The target is subunit E of a bacterial V-type ATP synthase.

Target sequence: MTNTQETVLIDSIKKQAHDEAQKVLDSAQRFVEERKKSTDDQIIRLKKENEEKEKQQVNAIAQDAARKIASLERKQLLIRKEKMVQHVIERVQEKFAALLAQPEFKEILLDWTVEAALGLEESDPSLNVSASCAHLVDDAFLDKAAHLYKKLTGEDITFTRAPEVMPKGCGIILEAKNGRTAYNNLLENRLHRYDDTIQAIVLEDIFNE

Starting antibody Fv: VH: EVQLVQSGAEVKKPGASVKVSCKASGYNIAEAYMYWVRQAPGQGLEWIGEILSAADYTNFNEKFKSRATLTVDTSTSTAYLELSSLRSEDTAVYYCARGYYWDYWGQGTLVTVSS VL: DIQMTQSPSSLSASVGDRVTITCKASQNIYRGVAWFQQKPGKAPKGLIYSASTLLSGVPSRFSGSGSGTDFTLTISSLQPEDFATYYCQQTYTTPRTFGQGTKVEIK

Computed backbone of the complex, before any changes:
């Protein structure tokens, strides 16, 4: 072997060792860069998750406050409606005597009796009448009510007037013979059943003034 | 149970007044009709009038309206018929009856009007 | 005033007979009729209201029918205690008016 051949071999071995060392350094540097990128990506995700969580919490608080405000407003409106409805009921009661004097009231009472019969669904109900209305509920009245009921339903009905009157109120109550069911068509009860209509009239007056 | 007990027989002179009582038991006298009917000897029934105290209601046969008064005393549970300016043709048995369907009657009160 | 006309004025019947008494109103009174029994020296006793409904405690041999102007009281099998005078009454309006009565005599 000549000095030229040994020099070529030594230079080749040195180049291979340098290339392998450089590959190890490059691999280590890629590992560090990939780990740094992964950590940065985790930080970005955590920040976005925390921002969305805060937004959801703020929205939940705002929605809860809005529900509470709406509930309080609804409660105040109901209190005002109840006061106005009570005043309307009181004024209707004050004018009741004038209503009894009207010739049309006998026909209204007839309609109330037939309505009660339709709701009770009994073939032989007992009719309880208030003292104030007692003079309107004669045999002709009972016959007309039975006729109207048959015209509307095709079914026969027999009204039996109770021998005693109710000392208070205005109107009629139908009772089943078994005593377990009744249909109350006294004026006071009718005013309660039309409570939504009365409240709508009251609400209209409030908002249109 | 419902009972109607009337006052005893009366003898009156023409031009006098009579007040017949009808005591009710077994129900609230103010809450049912009380009817008054009379029957002259050997004759049929004649309605005099009716009262419903809870309704402040009275109604009379026109024949008697100027001479008859109907009242109810709820504290004694007693109904009254007062008939004034009596005549001999007012001689009759006077009955009370109660309830929308006339289901209970008093025993009758003979009123005799003679000079 | 509504007149009530009974027919017959009197009748004689035997125990067990079917007896029919009629009552005619001078105008339409719908079902506004009541029937009463009166024995000599006694107060009237209610039998029937609203033309056909028996009062409580009235024997089932008594029945009523009719509407408008023509009404009947029927005793299906006459008993000794049914010897009495019978009256109809219109209950439709005031003045309340009675028939003249029908005397039932047991033969």
């Amino acid at each position: 072997m000549t000095n030229t051949q040994e020099t070529v071999l030594i230079d080749s071995i040195k180049k291979q060792a340098h290339d392998e060392a450089q590959k190890v350094l490059d691999s280590a540097q890629r590992f560090v860069e990939e780990r740094k990128k992964s950590t940065d990506d985790q930080i970005i995700r955590l920040k976005k998750e925390n921002e969305e969580k805060e937004k959801q919490q703020v929205n939940a608080i705002a929605q809860d406050a809005a529900r509470k405000i709406a509930s309080l407003e609804r409660k105040q409106l109901l209190i005002r409606k109840e006061k106005m409805v009570q005043h309307v009921i009181e004024r209707v009661q004050e004018k009741f005597a004038a209503l009894l004097a009207q010739p049309e009231f006998k026909e209204i009472l007839l309609d109330w009796t037939v309505e009660a019969a339709l709701g009770l669904e009994e073939s032989d109900p007992s009719l309880n009448v208030s003292a104030s209305c007692a003079h309107l509920v004669d045999d002709a009245f009972l016959d007309k009510a039975a006729h109207l009921y048959k015209k509307l339903t095709g079914e026969d009905i027999t009204f039996t007037r109770a021998p005693e009157v109710m000392p208070k109120g205005c109107g009629i109550i139908l009772e089943a013979k078994n005593g377990r069911t009744a249909y109350n068509n006294l004026l006071e009860n009718r005013l309660h059943r039309y409570d939504d209509t009365i409240q709508a009239i009251v609400l209209e007056d409030i908002f249109n003034e | 149970e419902v009972q109607l007990v009337q006052s005893g027989a009366e003898v009156k002179k023409p031009g006098a007044s009579v007040k017949v009582s009808c005591k009710a038991s077994g129900y609230n006298i103010a809450e049912a009709y009380m009817y008054w009917v009379r029957q002259a000897p050997g004759q049929g029934l004649e309605w005099i009038g009716e009262i419903l105290s809870a309704a402040d209601y009275t109604n009379f046969n026109e024949k008697f309206k100027s001479r008859a008064t109907l009242t109810v005393d709820t504290s004694t549970s007693t109904a009254y018929l007062e008939l004034s300016s009596l005549r001999s043709e007012d001689t009759a048995v006077y009955y009370c009856a109660r309830g929308y369907y006339w289901d209970y009657w008093g025993q009758g009160t003979l009123v005799t009007v003679s000079s | 005033d509504i007149q009530m006309t009974q027919s017959p004025s009197s009748l004689s019947a035997s125990v067990g007979d079917r007896v029919t008494i009629t009552c005619k109103a001078s105008q339409n009174i719908y079902r506004g009729v009541a029937w009463f029994q009166q024995k000599p020296g006694k107060a009237p006793k209610g039998l029937i209201y609203s033309a056909s409904t028996l009062l409580s405690g009235v024997p089932s041999r008594f029945s009523g029918s009719g509407s408008g102007t023509d009404f009947t009281l029927t005793i299906s099998s006459l008993q000794p205690e049914d010897f009495a005078t019978y009256y109809c009454q219109q209950t439709y309006t005031t003045p309340r008016t009675f028939g003249q009565g029908t005397k039932v005599e047991i033969k």

The site spans a helical region from Ala131 to Asp143 and a loop from Thr160 to Pro167. Numbering runs sequentially along each chain. Antibody residues are marked heavy or light, and unmarked ones belong to the target. All structures and binding effects here are computed, not measured. Each mutant is compared with the reference, the best design so far.

## Mutant 1

Q: In CDR-H2, heavy Leu52 packs against Val165; in CDR-L3, light Tyr92 rests on Ala140. Is heavy Leu52→Phe/light Tyr92→Ala predicted to bind more tightly than the reference?

A: No, far less tightly, with no reliable pose. Phenylalanine may crowd Val165, or alanine may leave Ala140 uncovered.

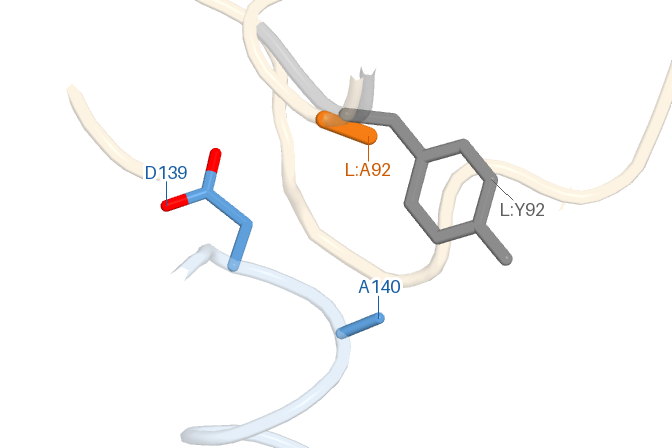
Light Tyr92→Ala near Asp139 and Ala140, with the old side chain gray, the new orange and the target blue. Throughout, dashed lines are the polar contacts of just the one model drawn; a bond that most other predictions lack is treated as absent in the text.

## Mutant 2

Q: In CDR-H3, heavy Tyr100 hydrogen-bonds to Asp139 and heavy Tyr101 to the Arg161 backbone; both lie against Arg161. Does heavy Tyr100→Asn/Tyr101→Pro push predicted affinity up or down?

A: Sharply down, and the pose is uncertain. Both rings are gone, and proline may also distort the loop.

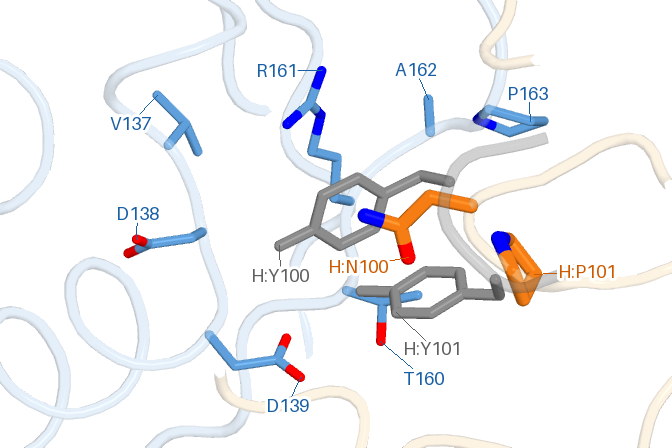
Heavy Tyr100→Asn/Tyr101→Pro near Asp139, Thr160 and Arg161.

## Mutant 3

Q: Light Ser50, in CDR-L2, makes no lasting contact. Would light Ser50→Glu leave predicted binding unaffected?

A: No, it drops steeply, without a dependable pose. Nearby Asp139 may repel the added negative charge.

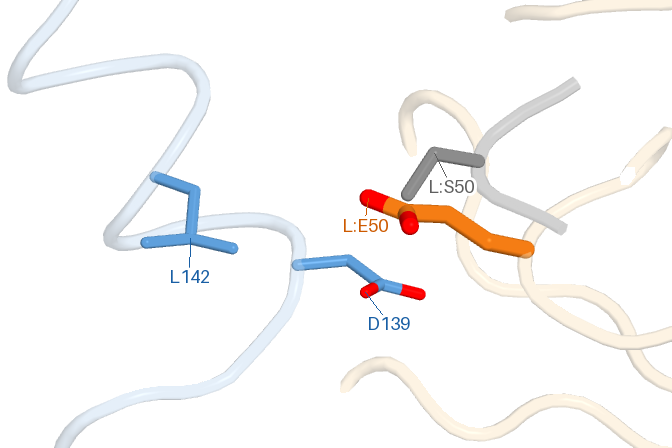
Light Ser50→Glu near Asp139 and Leu142.

## Mutant 4

Q: Besides its hydrogen bond, heavy Tyr101 packs against Thr160 and Arg161. Is predicted binding preserved, improved or reduced by heavy Tyr101→Phe?

A: Greatly reduced, with no clear pose. Only the hydroxyl is removed, suggesting that its bond to the Arg161 backbone matters.

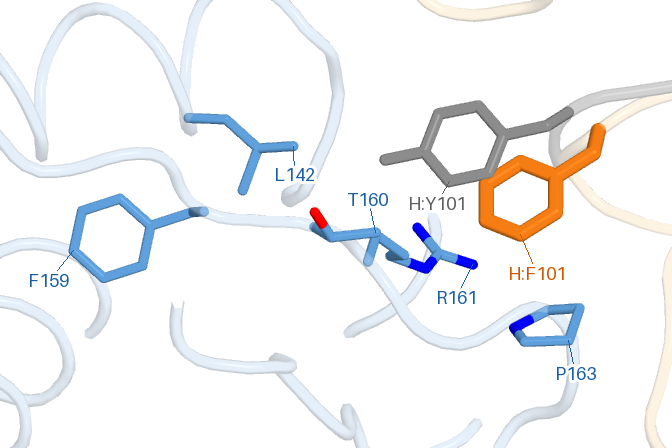
Heavy Tyr101→Phe near Thr160, Arg161 and Pro163.

## Mutant 5

Q: Heavy Glu31, in CDR-H1, sits near like-charged Glu164, touches Pro167 and bonds backbone to backbone with Val165. Light Arg31, in CDR-L1, has no steady partner. Heavy Glu31→Tyr/light Arg31→Asn: good or bad for predicted binding?

A: Bad; it falls a long way. The tyrosine keeps the backbone bond and covers Val165 and Pro167, while the asparagine grazes Asp143. These contacts do not explain the loss.

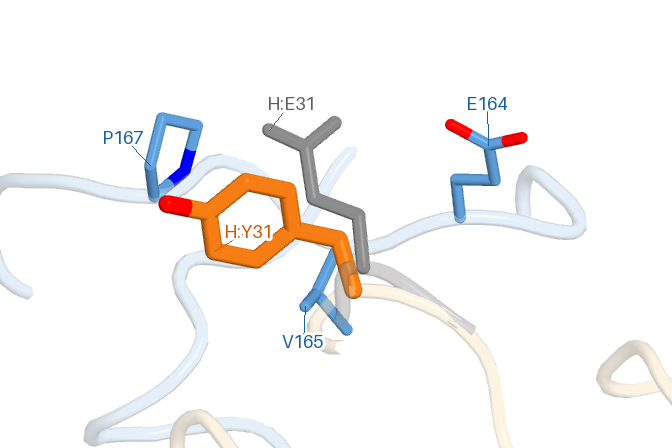
Heavy Glu31→Tyr beside Glu164, Val165 and Pro167.

## Mutant 6

Q: Heavy Tyr33, in CDR-H1, hydrogen-bonds to Arg161 and the Ala134 backbone. Heavy Arg98, in CDR-H3, forms a salt bridge with Glu164. Should heavy Tyr33→Ser/Arg98→Ser bind more tightly in the model?

A: No, much less tightly, and no trustworthy pose emerges. Serine is probably too short to reach these partners, though either change could be responsible.

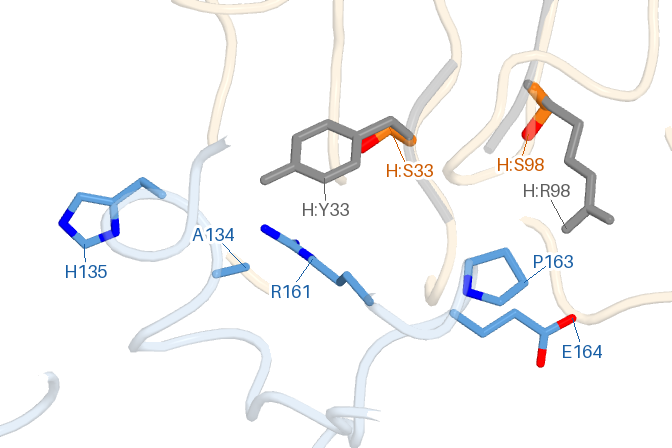
Heavy Tyr33→Ser/Arg98→Ser near Ala134, Arg161 and Glu164.

## Mutant 7

Q: Heavy Glu31 neighbours Glu164, and light Tyr30, in CDR-L1, leans on Asp143. Which way does heavy Glu31→Asp/light Tyr30→Arg move computed affinity?

A: Far down, leaving the pose unresolved. Aspartate retains the like charge, and arginine gives up the ring's packing; their effects cannot be separated.

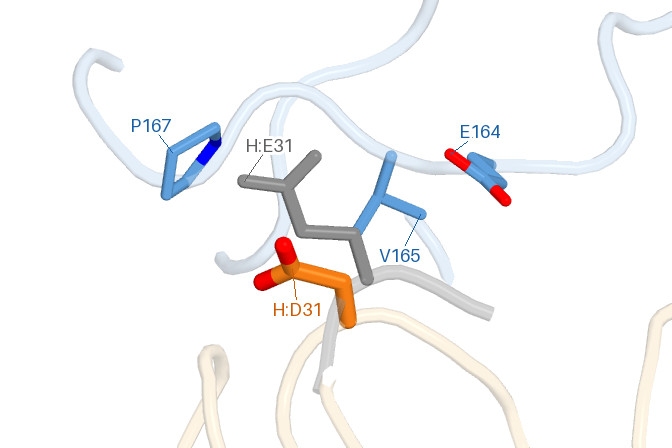
Heavy Glu31→Asp beside Glu164, Val165 and Pro167.

## Mutant 8

Q: Next to heavy Glu31 and its neighbour Glu164, heavy Ala32 only brushes Pro163 and Glu164. Is predicted binding indifferent to heavy Glu31→His/Ala32→His?

A: No, it rises, and this mutant becomes the reference. Heavy His31 hydrogen-bonds to Glu164 and keeps the Val165 backbone bond, while heavy His32 packs against Pro163 and Glu164. Heavy Ala54 gains contact with Pro167, and light Tyr30 with Asp139.

Relieved repulsion and fuller packing plausibly outweigh losing heavy Arg98's salt bridge and heavy Tyr100's bonds to Asp139. Neither histidine can take sole credit.

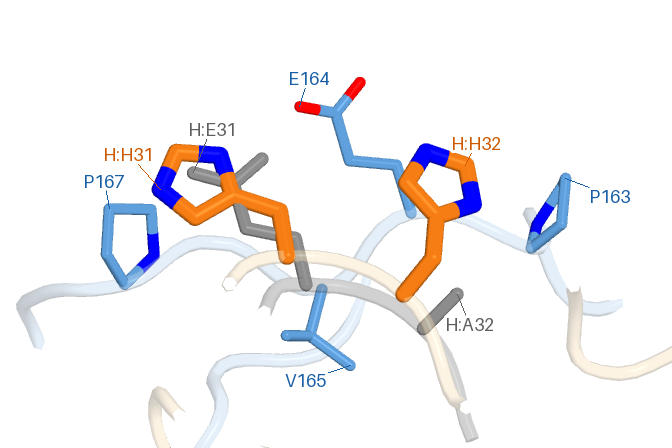
Heavy Glu31→His/Ala32→His beside Pro163, Glu164, Val165 and Pro167.

## Mutant 9

Q: Light Tyr30 now covers Asp139, Ala140 and Asp143, and light Tyr92 covers Asp138 through Ala140. Does light Tyr30→Leu/Tyr92→Trp preserve, improve or reduce modelled binding?

A: It reduces it greatly. Leucine touches only Asp143, tryptophan misses Asp138, and heavy Ala54 leaves Pro167. Heavy Tyr33, Tyr57 and Tyr100 gain contacts, but apparently cannot offset the poorer coverage.

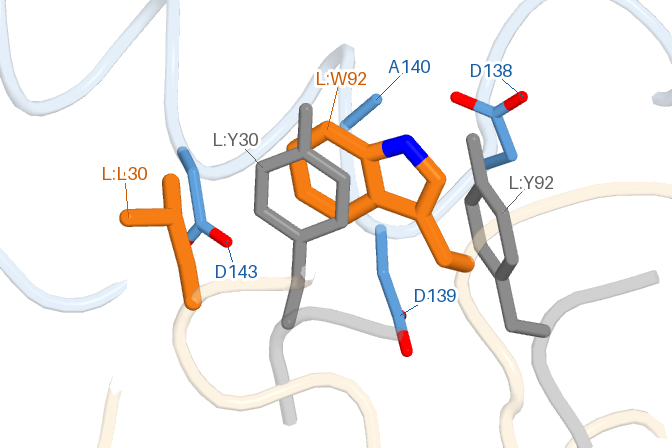
Light Tyr30→Leu/Tyr92→Trp near Asp138, Asp139, Ala140 and Asp143.

## Mutant 10

Q: Heavy Tyr33 hydrogen-bonds to Arg161. Is heavy Tyr33→Glu a good or bad idea for predicted binding?

A: Bad, by a wide margin. The antibody adopts a different pose, with the glutamate forming salt bridges to Lys106 and Lys144 rather than Arg161. The tyrosine may help hold the original arrangement.

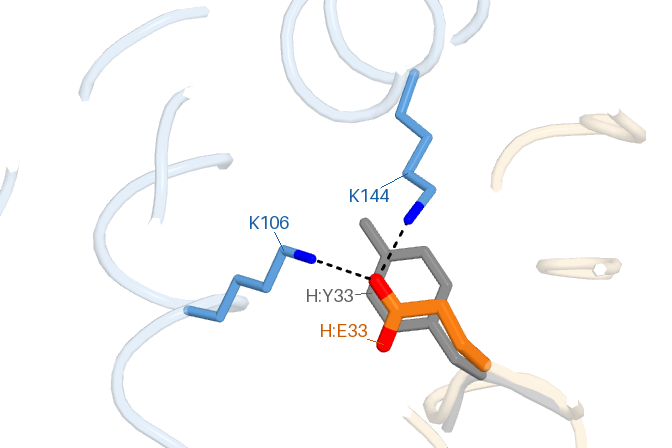
Heavy Tyr33→Glu with Lys106 and Lys144, the two designs superimposed.

## Mutant 11

Q: Heavy His31 bonds to Glu164 and Val165 and touches Pro167. Is heavy His31→Asp expected to tighten binding?

A: No, it weakens it severely, and no convincing pose remains. An acid probably repels Glu164 where histidine could donate a hydrogen bond.

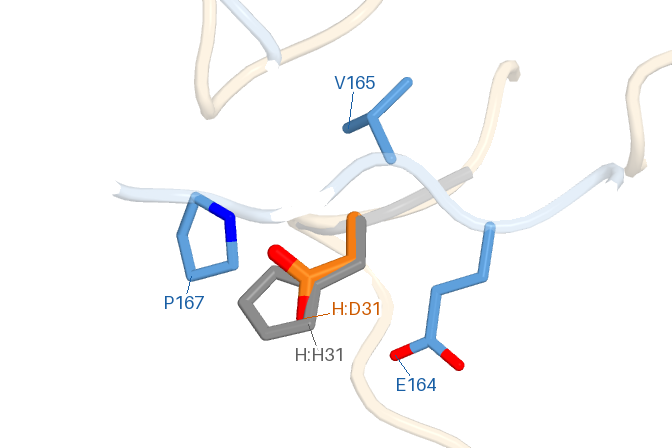
Heavy His31→Asp beside Glu164, Val165 and Pro167.

## Mutant 12

Q: Heavy His32 lies against Pro163 and Glu164. Does heavy His32→Tyr send predicted affinity up or down?

A: Up, making this the new reference. The partners are unchanged, so the reason is uncertain, but a larger aromatic face may fit the proline better.

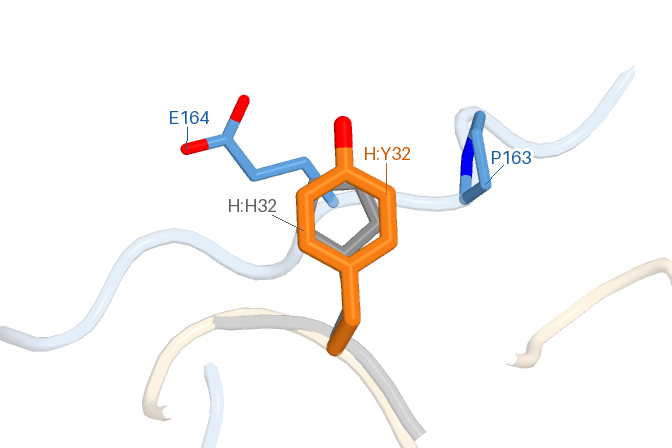
Heavy His32→Tyr beside Pro163 and Glu164.

## Mutant 13

Q: Light Thr91, in CDR-L3, now just grazes Asp139. Would light Thr91→Leu leave computed binding as it is?

A: No, it drops. Leucine finds no steady partner, heavy Tyr101 loses Pro163, and light Tyr92 loses Asp138. The extra bulk may displace these neighbouring rings.

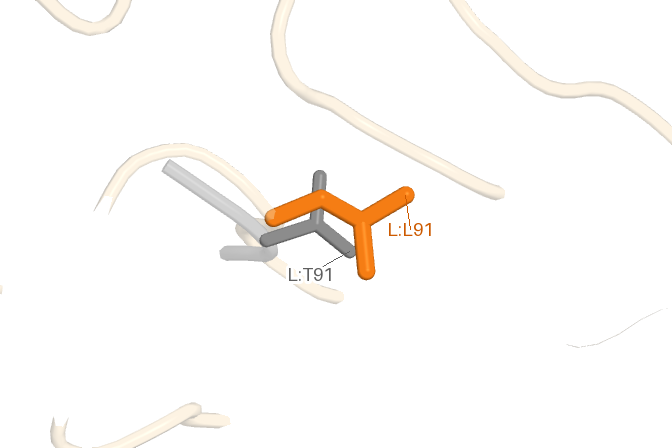
Light Thr91→Leu, with no target residue close enough to draw.

## Mutant 14

Q: Heavy Tyr32 packs against Pro163 and Glu164. Is predicted binding preserved, improved or reduced after heavy Tyr32→Arg?

A: Strongly reduced. Arginine touches both residues but forms no salt bridge. Heavy His31 loses its bond to Glu164, and light Tyr92 loses Asp138. A ring seems to suit this spot better than a flexible positive charge.

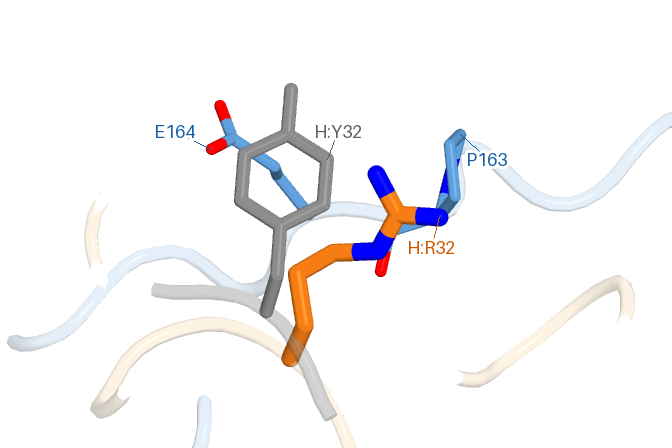
Heavy Tyr32→Arg beside Pro163 and Glu164.

## What the target wants

Mutant 12 is the best overall, carrying heavy Glu31→His/Ala32→Tyr. It is predicted to bind far better than the start, with a confidently modelled interface.

Final sequence: VH: EVQLVQSGAEVKKPGASVKVSCKASGYNIAHYYMYWVRQAPGQGLEWIGEILSAADYTNFNEKFKSRATLTVDTSTSTAYLELSSLRSEDTAVYYCARGYYWDYWGQGTLVTVSS VL: DIQMTQSPSSLSASVGDRVTITCKASQNIYRGVAWFQQKPGKAPKGLIYSASTLLSGVPSRFSGSGSGTDFTLTISSLQPEDFATYYCQQTYTTPRTFGQGTKVEIK

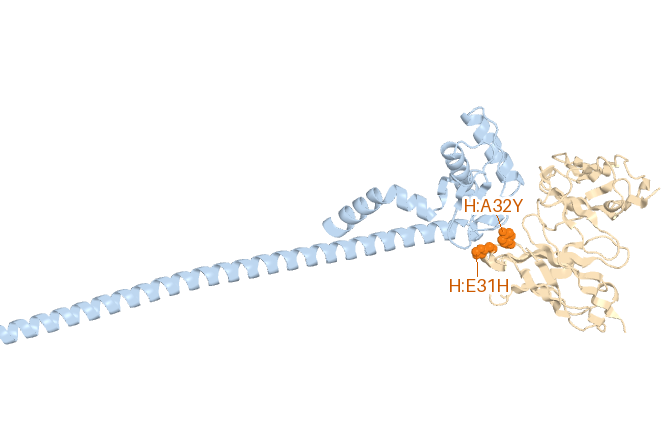
The final complex, with the target pale blue, the antibody pale orange and the changed side chains as orange spheres.

Along the target's loop, the predictions favor histidine at heavy 31 to bond with Glu164, an aromatic ring at heavy 32 against Pro163, and tyrosine with its hydroxyl at heavy 101 for the Arg161 backbone. Heavy Tyr100 adds packing on Arg161 and Pro163, while heavy Leu52, Ala54 and Ala55 meet Val165, Pro167 and Ala131. Light Tyr30 and Tyr92 cover the acidic patch around Asp139, although they were only changed in combinations.

The predictions also favor keeping heavy Tyr33 and the small polar light Ser50 and Thr91. They argue against acids at heavy 31, heavy 33 or light 50, arginine at heavy 32, and leucine at light 91.